# Varying a minibinder against a Tamlana STAS/SEC14 protein

Our target was a STAS/SEC14 domain-containing protein from Tamlana.

Target sequence: MNIHTQNRPEWKYHLNTEYIYIDFSGLNSDKDILNQIEMAVAMGLERPDKSVRALVHFKGARTNPGTTRQMAILGKMVQPKIKKSVLVGSSDFLSLLVKVYTSQTGSKIKFFTDMSVALEYLTSN

Starting binder sequence: NLYVDPNKVYTLEENKELLRKFKAEAERIVREDSDIELIKRKIIKLGDRVSGAVIAYVKATDDPNDKAQLSDLLFEILDVLLKYVD

Modelled complex:
Amino acid sequence: MNIHTQNRPEWKYHLNTEYIYIDFSGLNSDKDILNQIEMAVAMGLERPDKSVRALVHFKGARTNPGTTRQMAILGKMVQPKIKKSVLVGSSDFLSLLVKVYTSQTGSKIKFFTDMSVALEYLTSN
Amino acid sequence: NLYVDPNKVYTLEENKELLRKFKAEAERIVREDSDIELIKRKIIKLGDRVSGAVIAYVKATDDPNDKAQLSDLLFEILDVLLKYVD
């Protein structure tokens, strides 16, 4: 049975640099948000340490404290694989969410409001 | 008006007090202001200051029990923000 699969994470390229695109946009249920990050974490865990570049698109997504805590648990598992990561969103609240997330996971994920600026940062050294 | 000193590392109990004051101040802002966007900006700005204080103590302490309680405080701050700010 094909059960899923709107907004699945996917490997993409920008200027010949690979990254995983993780689209949470429009998701507003705990199940969908947690399924999305579980898939992305599984993809990252298959890769060598410090090799994964990740772009998280969180515009229009809604979360809650319990779901956010679970996202942090899962995100912490993948950090050994992460070379660089960015979150793209549209609000100052998301920057605070990132601040809390980084404090809990050790992630160096950086918040942007502009996708093009985020991609340039993500694919640079 | 809740004031958070950016140069002070607050203790665990002081951070708990900051959170209680943040919740009360958020309720006051909502009750006394009529501009929804101004309310959101004020609550976000205050939440940023309080979360900064909590994070500073997370970095300063070696006690795993303190770190766990401070983690809970950080998620409580998010809960307040989600209640008032989309």

Every structure and every effect on binding here came from computation, not from an experiment.

## The binder's tail and third helix

The first variant put glutamine in place of Asp86, and the prediction was that, if tested, it should come out far ahead of the starting design, our initial reference. The aspartate, in the binder's tail, had only grazed the target's Arg62 and Phe93. Glutamine lay against Arg62, hydrogen-bonded to it through its own backbone, and also bonded to the backbone of target Thr63. Its longer, neutral side chain probably helped anchor the tail. This variant became the reference.

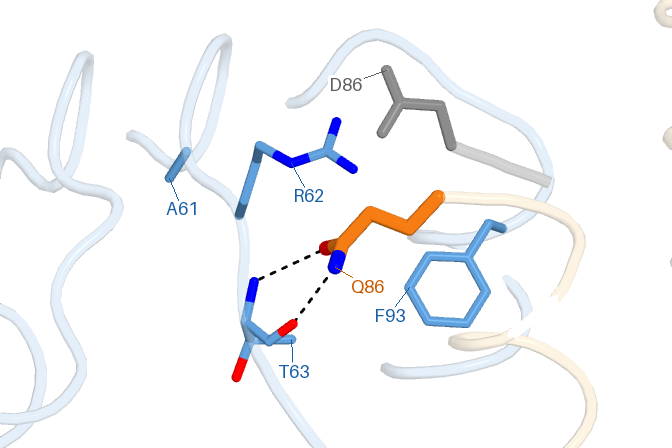
Glutamine (orange) in place of Asp86 (gray), with target Ala61, Arg62, Thr63 and Phe93 in blue. These views use one predicted model apiece and draw its polar contacts as dashes; the text goes by what most predictions agree on, which may be fewer bonds.

What histidine in place of Leu78 did, basically, was reduce predicted binding sharply. The leucine, on the binder's third helix, had rested on the target's Val100. Histidine could not be placed reliably, so we can only suspect that a polar ring suited this greasy spot poorly. Leucine stayed.

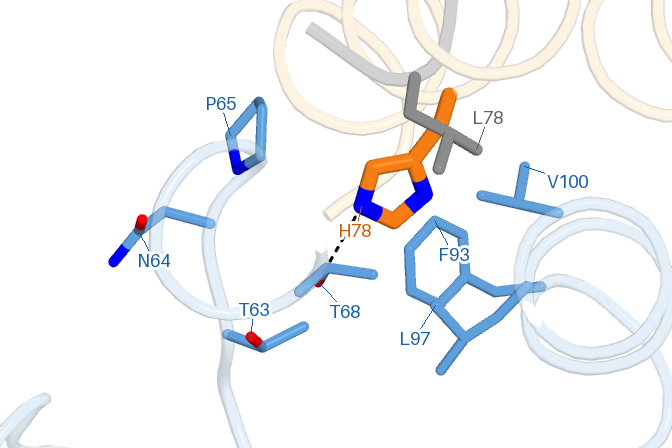
Histidine in place of Leu78, among target residues including Thr68, Phe93, Leu97 and Val100.

Now, when it came to tryptophan in place of Val85, modelled binding got worse. Both side chains, at the end of the third helix, touched the target's Phe93, but with tryptophan the binder's Gln86 lost its backbone hydrogen bond to target Arg62. The bulky ring may have nudged the tail aside, and the change was dropped.

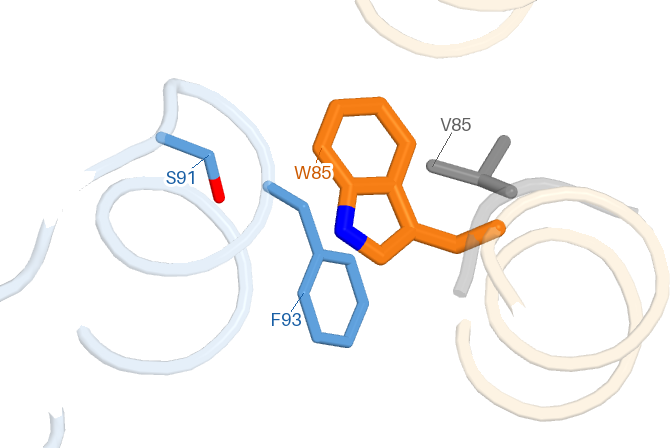
Tryptophan in place of Val85, beside target Ser91 and Phe93.

If phenylalanine in place of Leu74 were tested, the prediction said, it should come out far behind the reference. This third-helix position kept its contact with the target's Val100 but traded Gln104 for Ser103. On the binder's second helix, Ile55 came away from Ser103, and Asp48 lost its backbone hydrogen bond to target Lys99. A rigid ring here seemed to disturb how the neighbouring helix sat.

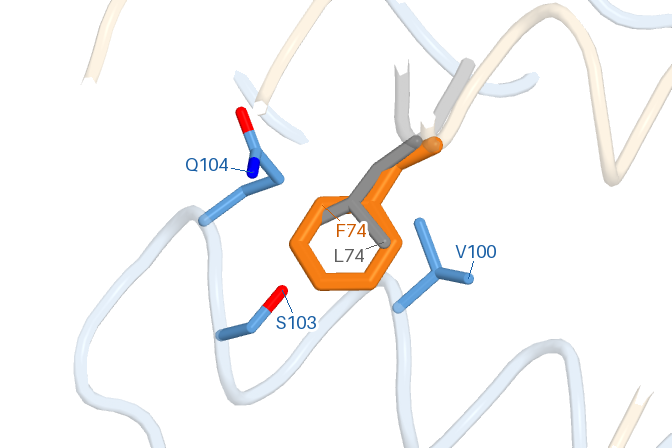
Phenylalanine in place of Leu74, with target Val100, Ser103 and Gln104.

What threonine in place of Ser71 did was leave predicted binding about as it was. Either hydroxyl could hydrogen-bond from the third helix to the target's Gln104. Threonine, with its extra methyl group, also pressed against Gln104, while the binder's Leu74 stopped doing so. That looked like an even trade, and the reference kept serine.

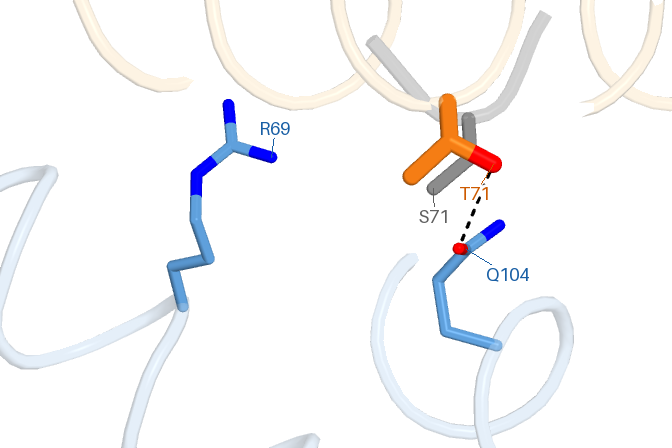
Threonine in place of Ser71, near target Arg69 and Gln104.

## Across the binder's second and third helices

With tryptophan in place of Asp48, computed binding got much worse. From the second helix, the aspartate had touched the target's Leu96 and held Lys99 through a salt bridge and a backbone hydrogen bond. Tryptophan spread over the target's Ser95, Leu96 and Lys99 but made neither polar link. Extra surface was apparently no substitute for a complementary charge.

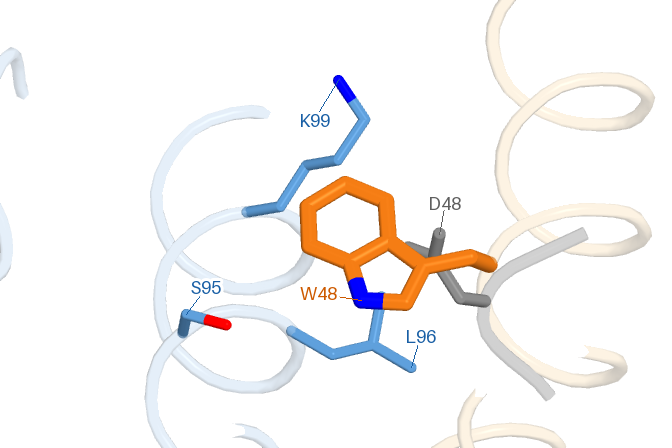
Tryptophan in place of Asp48, with target Ser95, Leu96 and Lys99.

Serine in place of Gly47 was expected, if tested, to come out behind the reference. Like glycine, it hardly reached the target's Leu96. Along the same helix, though, the binder's Asp48 lost its contact with Leu96 and its backbone bond to target Lys99, and Ile55 left target Ser103. The third helix gained some packing, so perhaps even this small side chain shifted how the binder was seated.

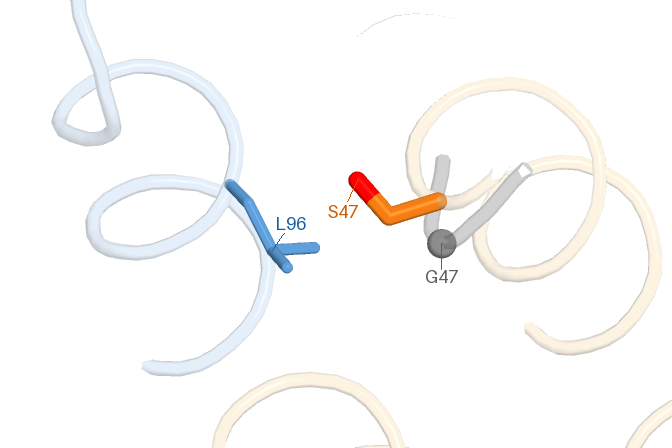
Serine in place of Gly47, next to target Leu96.

What lysine in place of Leu74 did, basically, was cut modelled binding by a wide margin. Lysine made hydrogen bonds to the target's Ser103 and Gln104 but gave up leucine's contact with Val100, and the binder's Phe75 came off target Thr68. So new hydrogen bonds did not guarantee a gain. Taken with the phenylalanine result, this suggested that the position needed something both nonpolar and about leucine's shape.

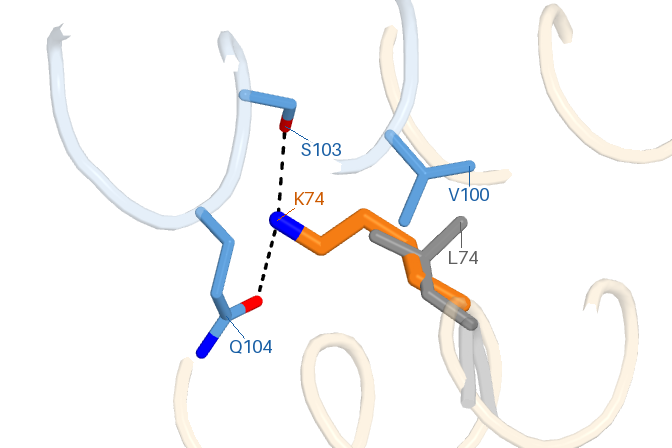
Lysine in place of Leu74, with target Val100, Ser103 and Gln104.

Now, when it came to alanine in place of Asp79, predicted binding stayed roughly where it was. Both residues leaned from the third helix onto the target's Pro65, and nearby packing was reshuffled, with binder Phe75 taking over from Leu78 at target Val100. The acid group seemed to contribute little in this reference, but with no gain from alanine, aspartate remained.

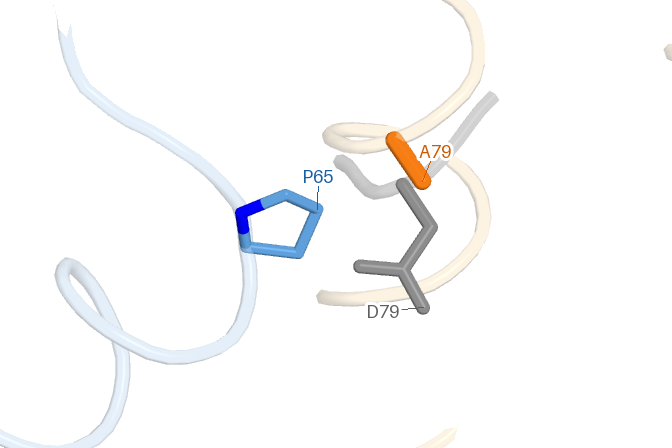
Alanine in place of Asp79, beside target Pro65.

If serine in place of Ile55 were tested, it should, by the computation, fall far behind the reference. Isoleucine had stretched from the second helix across the target's Lys99 and Ser103, whereas serine merely brushed Lys99. The binder's Leu74 also lost touch with target Gln104. Lysine has a long hydrocarbon stem beneath its charge, and serine was probably too short and polar to cover it.

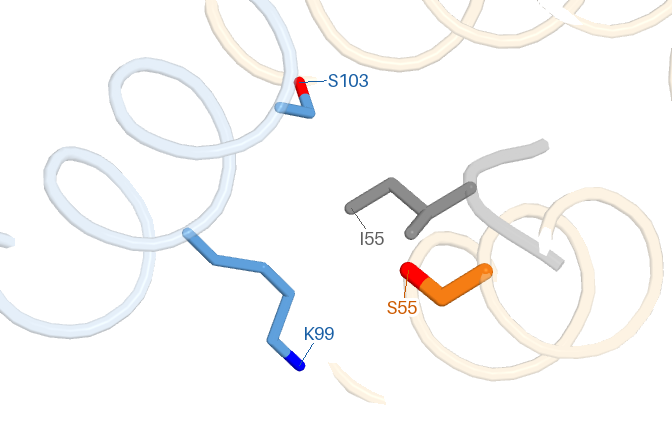
Serine in place of Ile55, with target Lys99 and Ser103.

What isoleucine in place of Ser51 did was boost predicted binding greatly. Serine, on the second helix, had scarcely reached the target's Leu96 and Lys99. Isoleucine settled against these and Val100, likely filling a hydrophobic gap, and the binder's Phe75 now met Val100 too. Notice that binder Asp48 lost its backbone bond to Lys99 here as well, so that bond was evidently dispensable. This variant, carrying Ile51 and Gln86, became the reference.

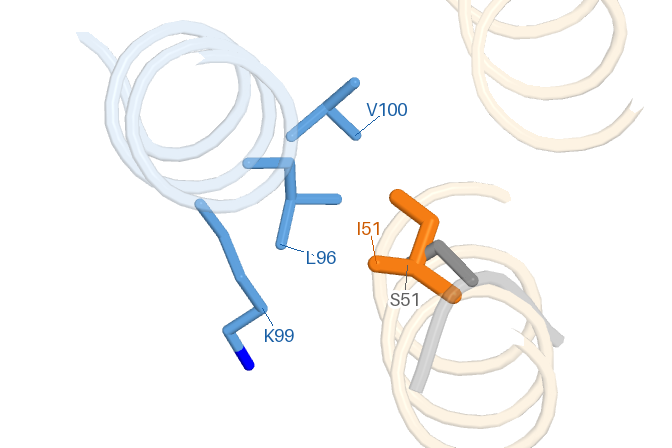
Isoleucine in place of Ser51, with target Leu96, Lys99 and Val100.

## Around the target's Arg69 and Lys99

When it came to tyrosine in place of Phe75, modelled binding got worse. Phenylalanine had reached from the third helix to the target's Thr68, Arg69 and Ala72 on one side and Val100 and Gln104 on the other. Tyrosine kept all but Ala72. Meanwhile, a salt bridge to Arg69 passed from the binder's Asp79 to its Asp72, and binder Leu82 left target Thr63. Making room for the hydroxyl may have displaced the helix.

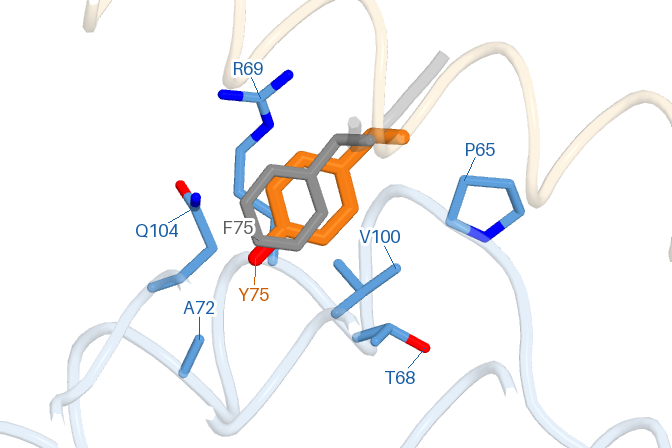
Tyrosine in place of Phe75, among target Pro65, Thr68, Arg69, Ala72, Val100 and Gln104.

Aspartate in place of Gly52 was predicted to come out about level with the reference. Glycine, on the second helix, had made no lasting contact, while aspartate formed a salt bridge with the target's Lys99. That lysine was already paired with the binder's Asp48, which may be why another acid added so little. The change was not carried forward.

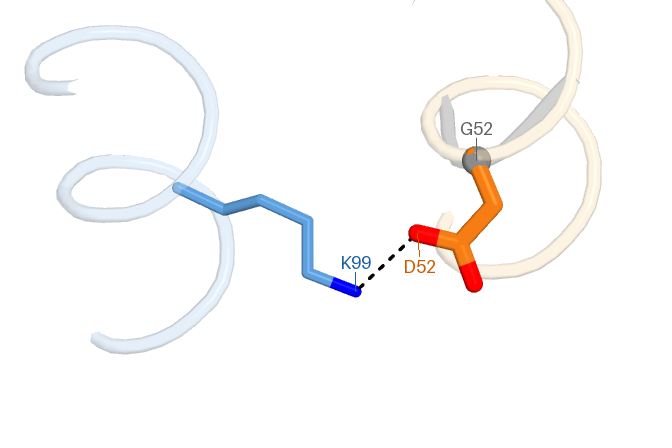
Aspartate in place of Gly52, near target Lys99.

What leucine in place of Phe75 did, basically, was reduce computed binding severely. Leucine still touched the target's Arg69 but no longer reached Thr68, Ala72, Val100 or Gln104, and new packing by the binder's Ile44 and Leu78 did not compensate. Being hydrophobic was apparently not enough. Together with tyrosine, this pointed to a plain aromatic ring as the best fit between the target's helices.

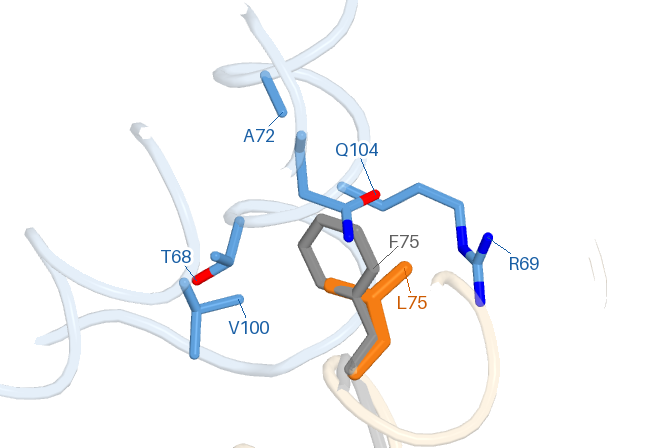
Leucine in place of Phe75, with target Thr68, Arg69, Ala72, Val100 and Gln104.

Now, when it came to tryptophan in place of Asp48, this time alongside Ile51, predicted binding again got much worse. The ring covered the target's Ser95, Leu96 and Lys99 as before, at the price of the salt bridge to Lys99, and binder Leu74 slipped off target Val100. Better packing next door did not seem to make the charge expendable.

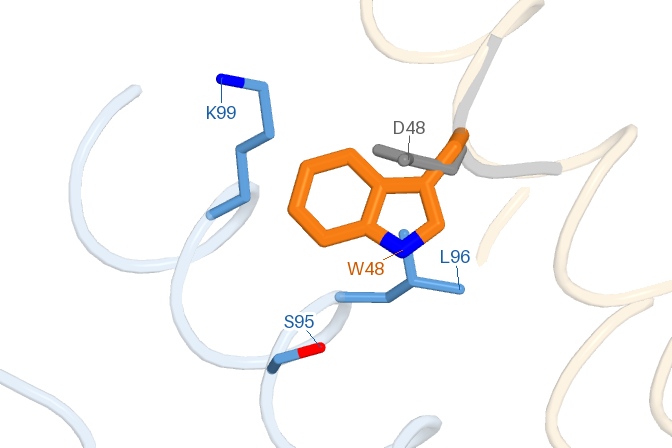
Tryptophan in place of Asp48 in the Ile51 binder, with target Ser95, Leu96 and Lys99.

If tyrosine in place of Asp48 were tested, the prediction was that it too should finish far behind the reference. Tyrosine lay against the target's Leu96 and Lys99, but its neutral hydroxyl could not form a salt bridge, and contacts shifted along the binder's third helix. The lost charge was the likeliest cause, although both aromatics also added bulk, so we could not separate the two effects.

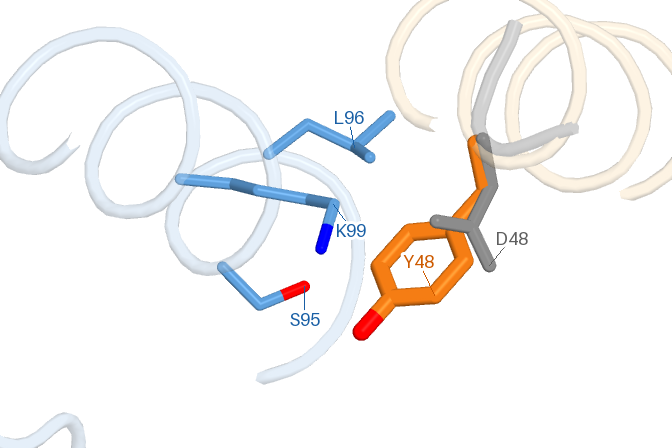
Tyrosine in place of Asp48, with target Ser95, Leu96 and Lys99.

What isoleucine in place of Asp79 did was weaken predicted binding. In this reference, the aspartate both touched the target's Pro65 and formed a salt bridge with Arg69. Isoleucine kept only Pro65. The binder's Asp72 picked up Arg69, but its Leu74, Phe75 and Leu82 each lost some packing. Alanine may have been tolerated earlier because it was small, or because Asp79 then had no salt bridge to lose.

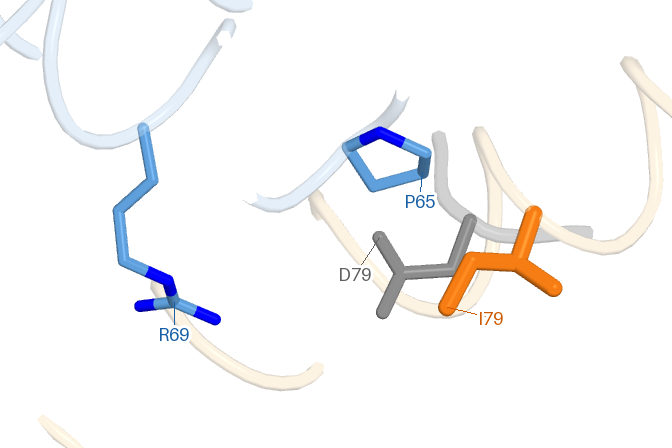
Isoleucine in place of Asp79, beside target Pro65 and Arg69.

## The interface as a whole

The best design overall carried isoleucine in place of Ser51 and glutamine in place of Asp86. It was predicted to bind far better than the start, and its interface was modelled with confidence.

Final binder sequence: NLYVDPNKVYTLEENKELLRKFKAEAERIVREDSDIELIKRKIIKLGDRVIGAVIAYVKATDDPNDKAQLSDLLFEILDVLLKYVQ

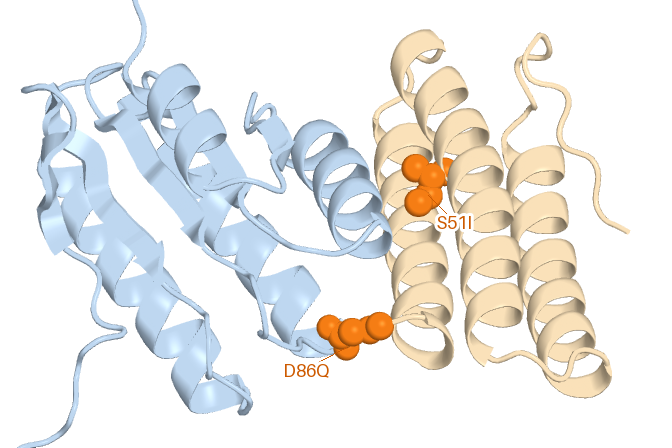
The final complex, with the target pale blue, the binder pale orange, and the changed side chains, Ile51 and Gln86, as orange spheres.

So what did this target want from a binder? The predictions favored a closely fitted nonpolar surface over the target helix bearing Leu96, Lys99 and Val100. On the binder, that meant isoleucine at 51 and 55, leucine at 74 and 78, and phenylalanine at 75 reaching across to the target's Arg69 helix. The binder's Ile44, Leu81 and Leu82 extended the packing but were never varied.

Around that core, the predictions favored aspartate at binder position 48 to pair with target Lys99, glutamine at 86 for the target's Arg62 and Thr63 loop, and a compact valine at 85. Serine or threonine served at 71, and aspartate at 79 was matched by alanine in the earlier reference. They went against aromatics at 48 and 74, tryptophan at 85, tyrosine or leucine at 75, isoleucine at 79, serine at 47, and the polar side chains seen at 51, 55, 74 and 78.